Designing an antibody Fv against dephospho-CoA kinase

The site on this alphaproteobacterial dephospho-CoA kinase poses a mixed chemical problem. Acidic and basic side chains lie among hydrophobic residues and exposed backbone, so a binder must cover nonpolar surface while supplying partners for the polar groups it buries. All structures and effects on binding here are computed estimates, not measurements.

Target: MTFKLGLTGSIGMGKSTTAQLFVELGCALWDADAAVHRLYVEGGAAVAPIGAIYPTVIHKNSVSRDALRDLIQNDPSVLRRIEKIVHPLVGADRTEFLDQTKSDITVLDIPLLFETGADSDMDAVACVRTTAEEQERRVLARGKMTAKQFQQIRHKQMPNAEKCARADFVIETDTLEHARAQVQTITEQIRRAIADA

Starting Fv: VH: QVQLQESGPGLVQPSQSLSITCTVSGFLFFDLQSHWVRQSPGKGLEWLGVISSSDFSFYNAAFISRLSISKDNSKSQVFFKMNSLQTNDTAIYFCVRRLRSPDKTTYWGQGTLVTVSA VL: DVLMTQTPLSLPVSLGDQASISCRSSQTSLYSLGDFSLEWYLQKPGQSPKLLIYKASKRVSGVPDRFSGSGSGTDFTLKISRVEAADLGVYYCFQKLQSPDTFGGGTKLEIK

The predicted pose of the binder on its target:
């Protein structure tokens, strides 16, 4: 069995970069967004059931994210129906990944880890952080959302300060070098704990 | 066996500050977050706040203006400070540790009674 | 704040009876994808609370299988299939998903 390390942090706090730092140390990475991508591409387990209900979103035997987004904008109830199809498939993807991995540590990047209670399924939880000013700078620099949209997302999620206070490890993402050193220390601590168990 | 013990003043006068020290002994799989909870006849059990192993704290909004949680890992101690006490702050105060692995459980101190009386 | 209302406040039983304790939240979870992370604690006289059930239905290691938790949405139940003397005390429900974390008011399980 692999040690399950939940990785969380609000948008713009450096979670994706930090996940890659763990991979560089031999950890496996399960990413919920990557799992959805696997489900949506040709041959993916979500293509047939979504296509049976919403054939217009199937392009080249794959689920088109743009077509799905447009459909949801026109009818918000579509999102709930899609989630009912996709949620159990994501769970099956995660279980299969955990069963097949040979890594001693698996990092699980689960959106809304605390908000969904998924932290209770982890062996430990790490939270990434930076300053609120730097977070906002990173999010707005990507050009994917406005400052108002960013504040609305933050308001509907657990504050990152609360996530950090409830996590077992906290990783400051101010610089790559500092984040790498912290990831190395955390990985060594977990590997010692595994060996002592 | 993990054990927690609170040490506090017992009696405090109104408007004064409360300081409680929680000492942790025994082995923990990881250095976990510490919570503070109080119990009073009028309000039952109330969650007050949490501090992580990395000194990040988060407080119940009702207490944020007068509550401070800090720690000293080298002494295995957690410190609780609350300012401007009133008689309705009379309670038993507990420090609490939550454990994810290997057992999903919580460890509570015995609690320390703090009486706020003129 | 999420208010957790427990009923009954006092539950007198005979040893060997089944006991059932209700906990109701004032609102559903704000997080559309989240389970309400409900816990049940037992506090015996002169002791600190002890965790029995987490995530609404999961028993902590060492808790007897006569304890079972259930529920969803706003309504949660703790059942004890055969009450023993060691089970007497005050039971509290607790939610930790929506800050501030909140406890129910307690249910005293006592002998008739």
């Amino acid at each position: 069995m692999t040690f399950k390390l939940g990785l969380t942090g609000s948008i713009g706090m450096g979670k994706s970069t930090t996940a890659q730092l763990f991979v560089e140390l031999g950890c496996a990475l399960w990413d919920a967004d990557a799992a959805v991508h696997r489900l949506y591409v040709e041959g993916g387990a979500a293509v047939a059931p979504i296509g049976a209900i919403y054939p217009t979103v199937i392009h080249k035997n794959s689920v088109s994210r743009d077509a799905l987004r447009d459909l949801i904008q026109n009818d918000p109830s579509v999102l709930r129906r899609i989630e009912k199809i996709v949620h159990p498939l994501v769970g099956a993807d995660r279980t299969e990944f955990l069963d097949q991995t040979k890594s001693d540590i698996t990092v699980l990047d689960i959106p809304l880890l605390f908000e969904t209670g998924a932290d209770s399924d982890m062996d430990a939880v790490a939270c990434v952080r930076t300053t609120a000013e730097e977070q906002e700078r990173r999010v707005l620099a990507r050009g994917k959302m406005t400052a108002k949209q960013f504040q609305q997302i933050r308001h509907k999620q657990m504050p990152n300060a609360e996530k950090c206070a409830r996590a077992d490890f906290v990783i400051e993402t101010d610089t790559l070098e500092h984040a790498r050193a912290q990831v190395q220390t955390i990985t060594e601590q977990i590997r010692r704990a595994i060996a002592d168990a | 066996q993990v054990q927690l013990q609170e040490s506090g003043p017992g009696l405090v006068q109104p408007s004064q500050s409360l300081s409680i020290t929680c000492t942790v002994s025994g082995f923990l799989f990881f250095d976990l977050q510490s919570h503070w909870v109080r119990q009073s006849p009028g309000k039952g059990l109330e969650w007050l706040g949490v501090i992580s192993s990395s000194d990040f704290s988060f407080y119940n909004a009702a207490f944020i203006s007068r509550l401070s949680i800090s720690k000293d890992n080298s002494k295995s101690q957690v410190f609780f400070k609350m300012n401007s006490l009133q008689t309705n702050d009379t309670a038993i105060y507990f420090c609490v540790r939550r454990l994810r692995s290997p057992d999903k459980t919580t460890y509570w101190g015995q609690g320390t009674l703090v009486t706020v009386s003129a | 704040d999420v208010l957790m209302t427990q009923t009954p406040l006092s539950l007198p039983v005979s040893l060997g009876d089944q006991a059932s304790i209700s906990c109701r939240s004032s609102q559903t979870s704000l997080y559309s994808l989240g389970d309400f992370s409900l816990e049940w604690y037992l506090q015996k006289p002169g002791q600190s609370p002890k965790l029995l059930i987490y995530k609404a239905s999961k028993r902590v290691s060492g808790v007897p299988d006569r304890f079972s938790g259930s529920g969803s949405g706003t309504d949660f139940t703790l059942k004890i299939s055969r009450v023993e003397a060691a089970d007497l005390g005050v039971y509290y429900c607790f939610q930790k998903l929506q800050s501030p974390d909140t406890f129910g008011g307690g249910t005293k399980l006592e002998i008739k």

Numbering is sequential along each chain, rather than by an antibody scheme. Binder residues are labelled heavy-chain or light-chain; all others belong to the target. Each variant is built on and compared with the reference, the best design so far.

1. Light-chain p.Ser37Phe makes the Fv a far poorer predicted binder than the reference. The original CDR-L1 serine only grazes Ser120, and with phenylalanine the Fv has no reliable placement on the target. There may be too little room for an aromatic ring, although no contacts are available to confirm this.

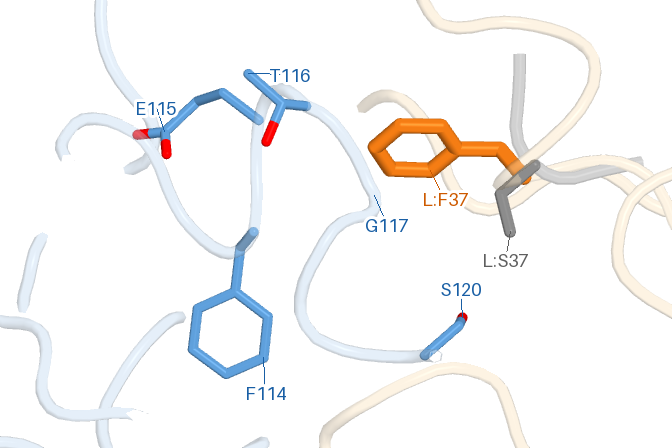
Light-chain p.Ser37Phe overlaid on the reference pose near target Phe114 to Gly117 and Ser120, with the old side chain gray, the new one orange and target residues blue. Each close-up shows one of several predicted models, with close polar atoms joined by dashes; the description keeps to bonds found in a majority of the models.

2. The variant combining heavy-chain p.Gln33Asn and light-chain p.Leu33Pro is, as modelled, a much weaker binder. In the reference, the CDR-H1 glutamine rests against Arg166 and the CDR-L1 leucine against Glu83. The variant yields no trustworthy pose. Asparagine shortens the reach and proline constrains the backbone, so either could be responsible.

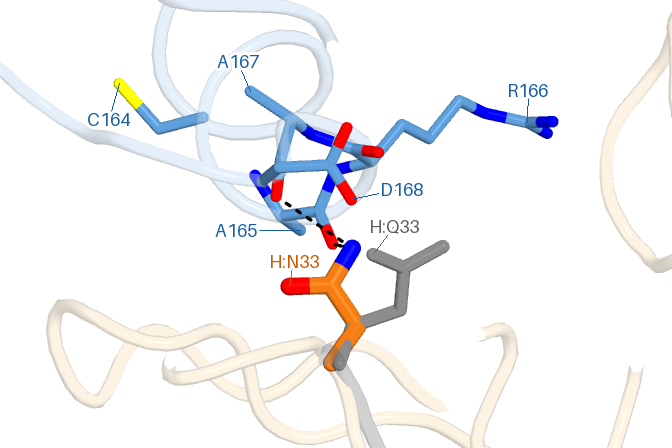
Heavy-chain p.Gln33Asn beside target Cys164 to Asp168.

3. Heavy-chain p.Gln33Arg with heavy-chain p.Ser52Ala amounts to a large predicted setback. Where glutamine lay against Arg166, arginine also touches Ala167 and hydrogen-bonds to the backbone of Ala165 and Arg166. The CDR-H2 alanine keeps the serine's contact with Ala165, while heavy-chain Phe30 loses Ile190. Placing a positive charge beside Arg166 may be costly, but the largely enriched contacts do not explain so steep a fall.

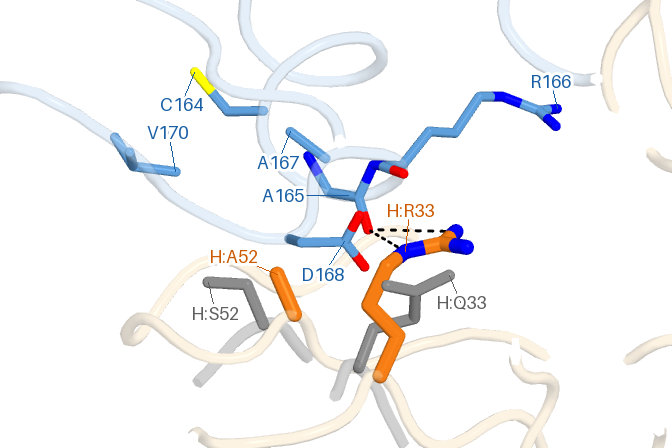
Heavy-chain p.Gln33Arg and p.Ser52Ala with target Cys164 to Asp168 and Val170.

4. Introduced into CDR-H2, heavy-chain p.Phe58Lys is expected to be neutral for binding. Phenylalanine lies against Glu162; lysine keeps that contact, adds a salt bridge to it and reaches Ala165. The ion pair may only repay the cost of stripping water from the charges and giving up the ring. The reference keeps phenylalanine.

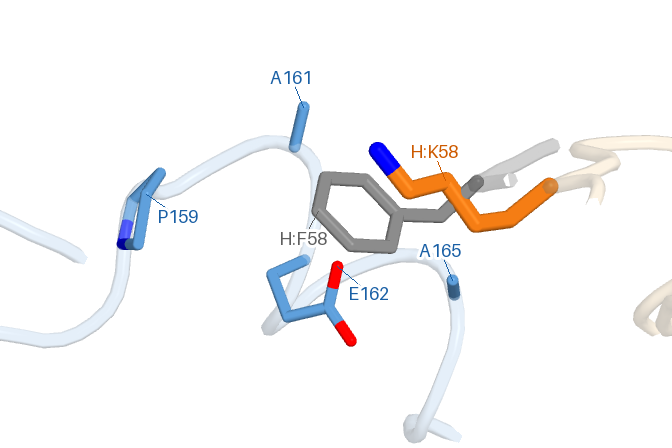
Heavy-chain p.Phe58Lys near target Pro159, Ala161, Glu162 and Ala165.

5. Predicted affinity after heavy-chain p.Leu32Asn and heavy-chain p.Phe56Tyr stands above that of the reference. In CDR-H2, tyrosine preserves the ring's packing on Arg129, Cys164, Ala165 and Val170 and adds a hydrogen bond to Glu172. In CDR-H1, asparagine scarcely meets Asp168, which leucine had covered. A hydroxyl that finds a carboxylate plausibly helps, as might taking a hydrocarbon away from a charge, but neither mutation is tested alone. Both pass into the new reference.

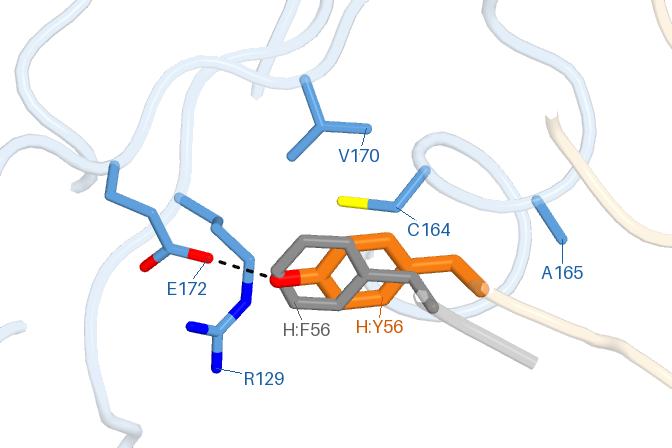
Heavy-chain p.Phe56Tyr among target Arg129, Cys164, Ala165, Val170 and Glu172.

6. Relative to this reference, heavy-chain p.Phe29Val with light-chain p.Ser32Asp gives a far poorer predicted binder. The CDR-H1 phenylalanine packed on Phe3 and Ala193, whereas valine finds no lasting partner. The CDR-L1 serine hydrogen-bonded to Glu83 and, through its backbone, to Arg80; aspartate merely brushes Ala161 in a different pose. Lost hydrophobic contact and repulsion from Glu83 are both plausible causes.

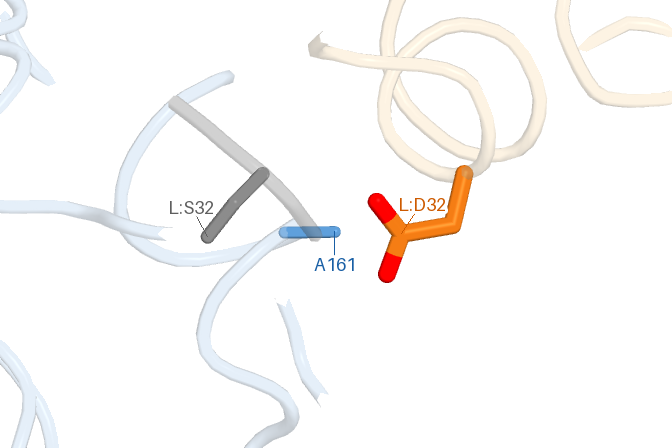
Light-chain p.Ser32Asp near target Ala161, with the reference superposed on the variant's pose.

7. The variant carrying heavy-chain p.Lys104Tyr and light-chain p.Leu33Ser seems no different as a binder in the model. The CDR-H3 lysine touched Asp121 and hydrogen-bonded to the Met122 backbone; tyrosine instead rests on Ser120. Leucine contacted Glu83, His87 and Thr116, while serine keeps only Thr116 and hydrogen-bonds to its backbone. Gains and losses appear to balance, and neither mutation is retained.

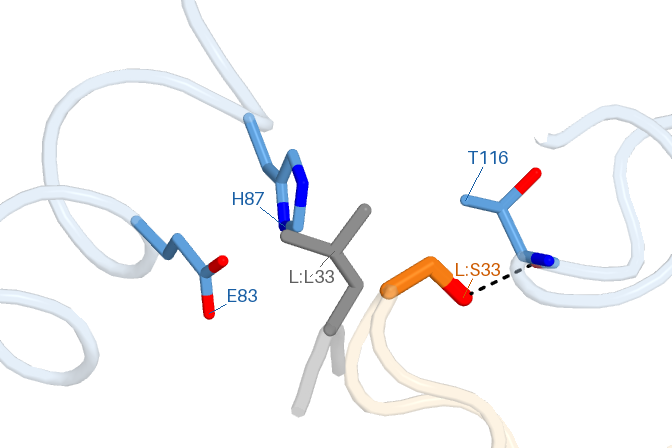
Light-chain p.Leu33Ser near target Glu83, His87 and Thr116.

8. Heavy-chain p.Ser53Lys with light-chain p.Asp35Asn is a predicted setback. The CDR-H2 serine hydrogen-bonds to the Asp168 backbone, but lysine holds no stable contact. The pose shifts, and heavy-chain Val50 and Ser54 leave Ala165 and Val170. Light-chain position 35 has no persistent partner with either residue. This suggests that the serine's short reach matters, though an indirect light-chain effect remains possible.

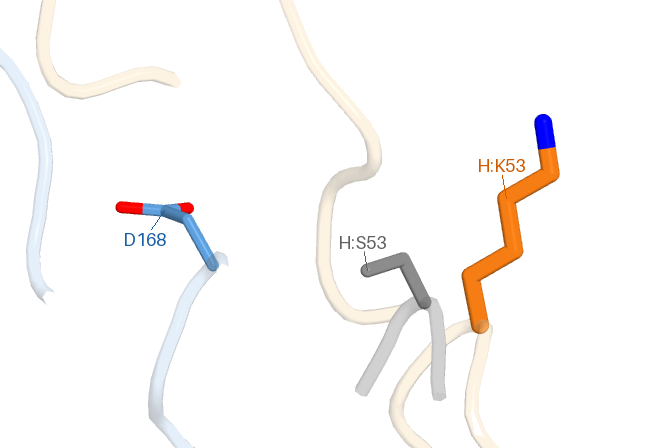
Heavy-chain p.Ser53Lys and target Asp168.

9. Introduced together, light-chain p.Leu33Ser and light-chain p.Leu97Phe are neutral for computed binding. Serine again bonds to the Thr116 backbone, this time keeping His87 while giving up Glu83. In CDR-L3, phenylalanine fails to maintain the leucine's contact with Glu115. Light-chain Tyr31 gains Leu112 and Thr116, perhaps in compensation. Neither leucine appears indispensable, but both stay in the reference.

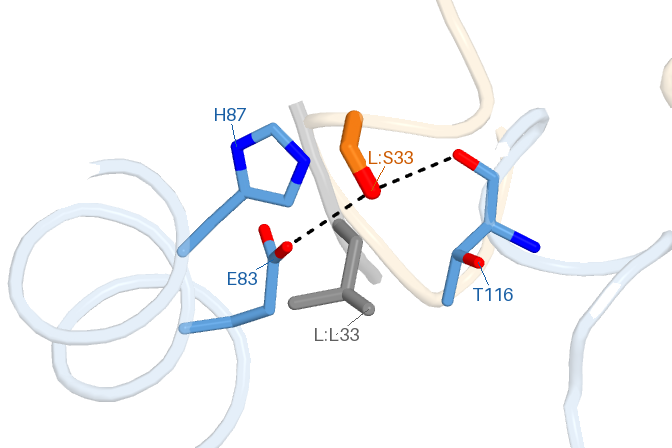
Light-chain p.Leu33Ser with target Glu83, His87 and Thr116.

10. Modelled affinity after light-chain p.Tyr31Lys and light-chain p.Asp101Asn falls far below that of the reference. The CDR-L1 tyrosine lay across Glu115, Lys156 and Gln157, and lysine engages none of them consistently. The CDR-L3 aspartate formed a salt bridge with Arg166; uncharged asparagine only skims Glu162. The pose shifts, presumably from losing the broad ring, the ion pair or both.

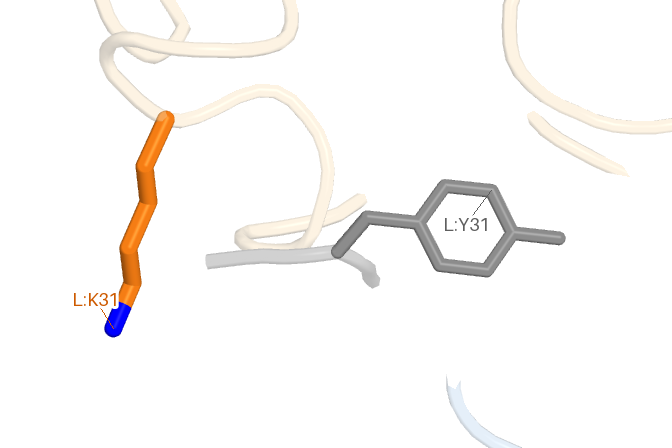
Light-chain p.Tyr31Lys, with the reference superposed on the variant's pose and no target residue near enough to draw.

11. Heavy-chain p.Phe30Leu makes the Fv a much poorer binder by prediction. This CDR-H1 phenylalanine spans Phe3 and Phe169 on the strands and Ile190 and Ala193 on a helix. Leucine retains only Phe169, and light-chain contacts with Arg80 and Glu83 also disappear. Because the mutation stands alone, it suggests that hydrophobicity is not enough here: the patch seems to need the ring's size and shape.

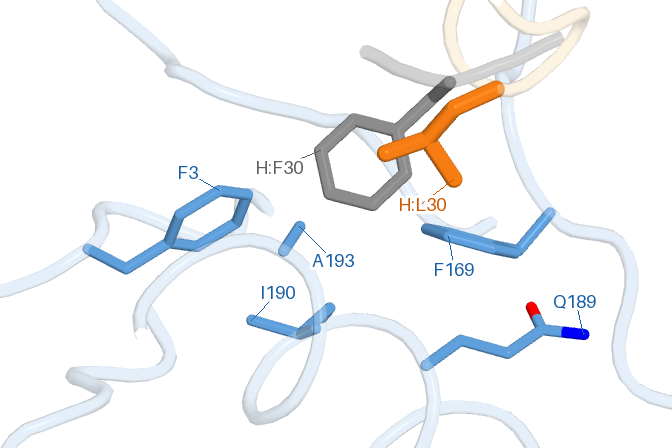
Heavy-chain p.Phe30Leu with target Phe3, Phe169, Gln189, Ile190 and Ala193.

12. The variant with heavy-chain p.Arg100Leu and light-chain p.Tyr54Glu is modelled as a far weaker binder. The CDR-H3 arginine formed salt bridges with Asp119 and Asp168, bonded to the backbone of Asp119 and Arg166, and lay along Met122, Asp123 and Val125. Leucine simply touches Ala124 and Asp168. The framework tyrosine had only a glancing contact with Ser120, and glutamate has no steady one. Losing the arginine network is the likelier cause, although adding negative charge near an acidic surface may contribute.

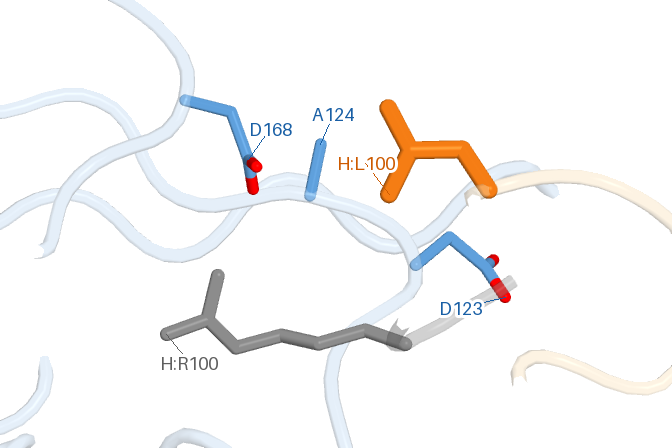
Heavy-chain p.Arg100Leu near target Asp123, Ala124 and Asp168, with the reference superposed on the variant's pose.

13. Heavy-chain p.Ser54Gln is a predicted improvement. The CDR-H2 serine rests against Val170; glutamine keeps this contact and hydrogen-bonds to that residue's backbone. The longer amide presumably suits the polar groups of the strand. Elsewhere, heavy-chain Phe29 gains Ala197, Arg100 gains Ala124, and Ser101 bonds to the Asp123 backbone. This variant becomes the reference.

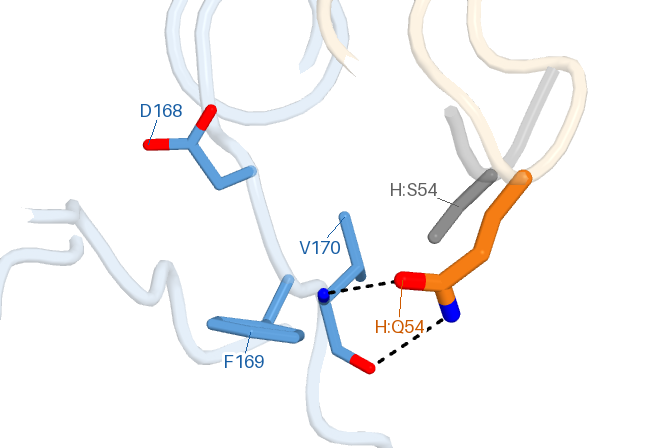
Heavy-chain p.Ser54Gln beside target Asp168, Phe169 and Val170.

14. Introduced into CDR-H3, heavy-chain p.Ser101Gly leaves expected binding about the same. The serine's hydrogen bond to the Asp123 backbone gives way to a backbone-to-backbone bond between glycine and Met122. One bond apparently substitutes for the other, and the reference keeps serine.

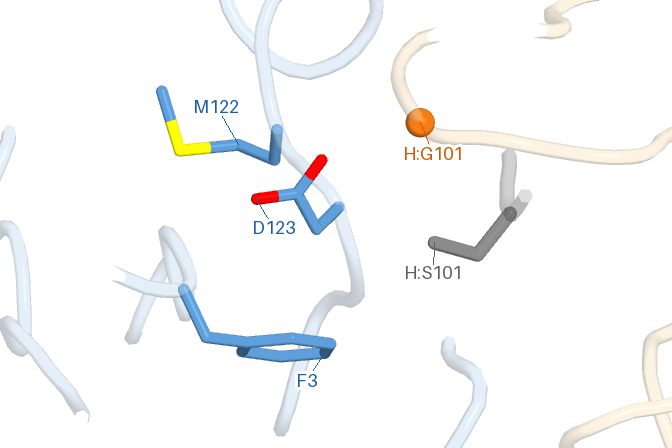
Heavy-chain p.Ser101Gly near target Phe3, Met122 and Asp123.

The best design is variant 13, which carries heavy-chain p.Leu32Asn, p.Ser54Gln and p.Phe56Tyr with an unchanged light chain. Its interface is modelled with confidence, and it is predicted to bind better than the starting Fv.

Final Fv: VH: QVQLQESGPGLVQPSQSLSITCTVSGFLFFDNQSHWVRQSPGKGLEWLGVISSQDYSFYNAAFISRLSISKDNSKSQVFFKMNSLQTNDTAIYFCVRRLRSPDKTTYWGQGTLVTVSA VL: DVLMTQTPLSLPVSLGDQASISCRSSQTSLYSLGDFSLEWYLQKPGQSPKLLIYKASKRVSGVPDRFSGSGSGTDFTLKISRVEAADLGVYYCFQKLQSPDTFGGGTKLEIK

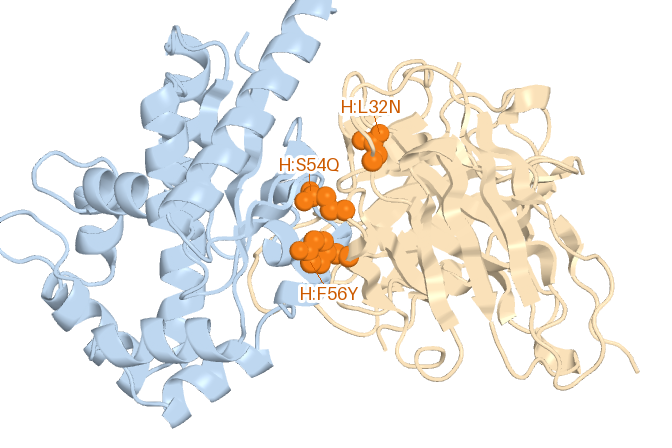
The final complex, with the target pale blue, the binder pale orange and side chains that differ from the start as orange spheres.

For this target, the predictions favor an aromatic ring at heavy-chain 30 to cover Phe3, Phe169, Ile190 and Ala193, and glutamine at heavy-chain 54 to reach the Val170 backbone. Both preferences rest on single mutations, as does the advice to keep light-chain 37 small.

On the less certain evidence of paired mutations, they favor heavy-chain Tyr56 reaching Glu172, accompanied by Asn32. They also favor keeping heavy-chain Arg100 between Asp119 and Asp168, heavy-chain Gln33 and light-chain Asp101 at Arg166, heavy-chain Ser53 at the Asp168 backbone, and the rings of heavy-chain Phe29 and light-chain Tyr31. Heavy-chain 58, 101 and 104 and light-chain 33 and 97 appear to tolerate some change, although proline at light-chain 33 remains suspect. The changes to avoid are shrinking the anchoring rings, removing paired charges and placing like charges beside Arg166 or Glu83. The predicted gains come from variants that add a neutral hydrogen-bonding group in CDR-H2 while preserving its packing.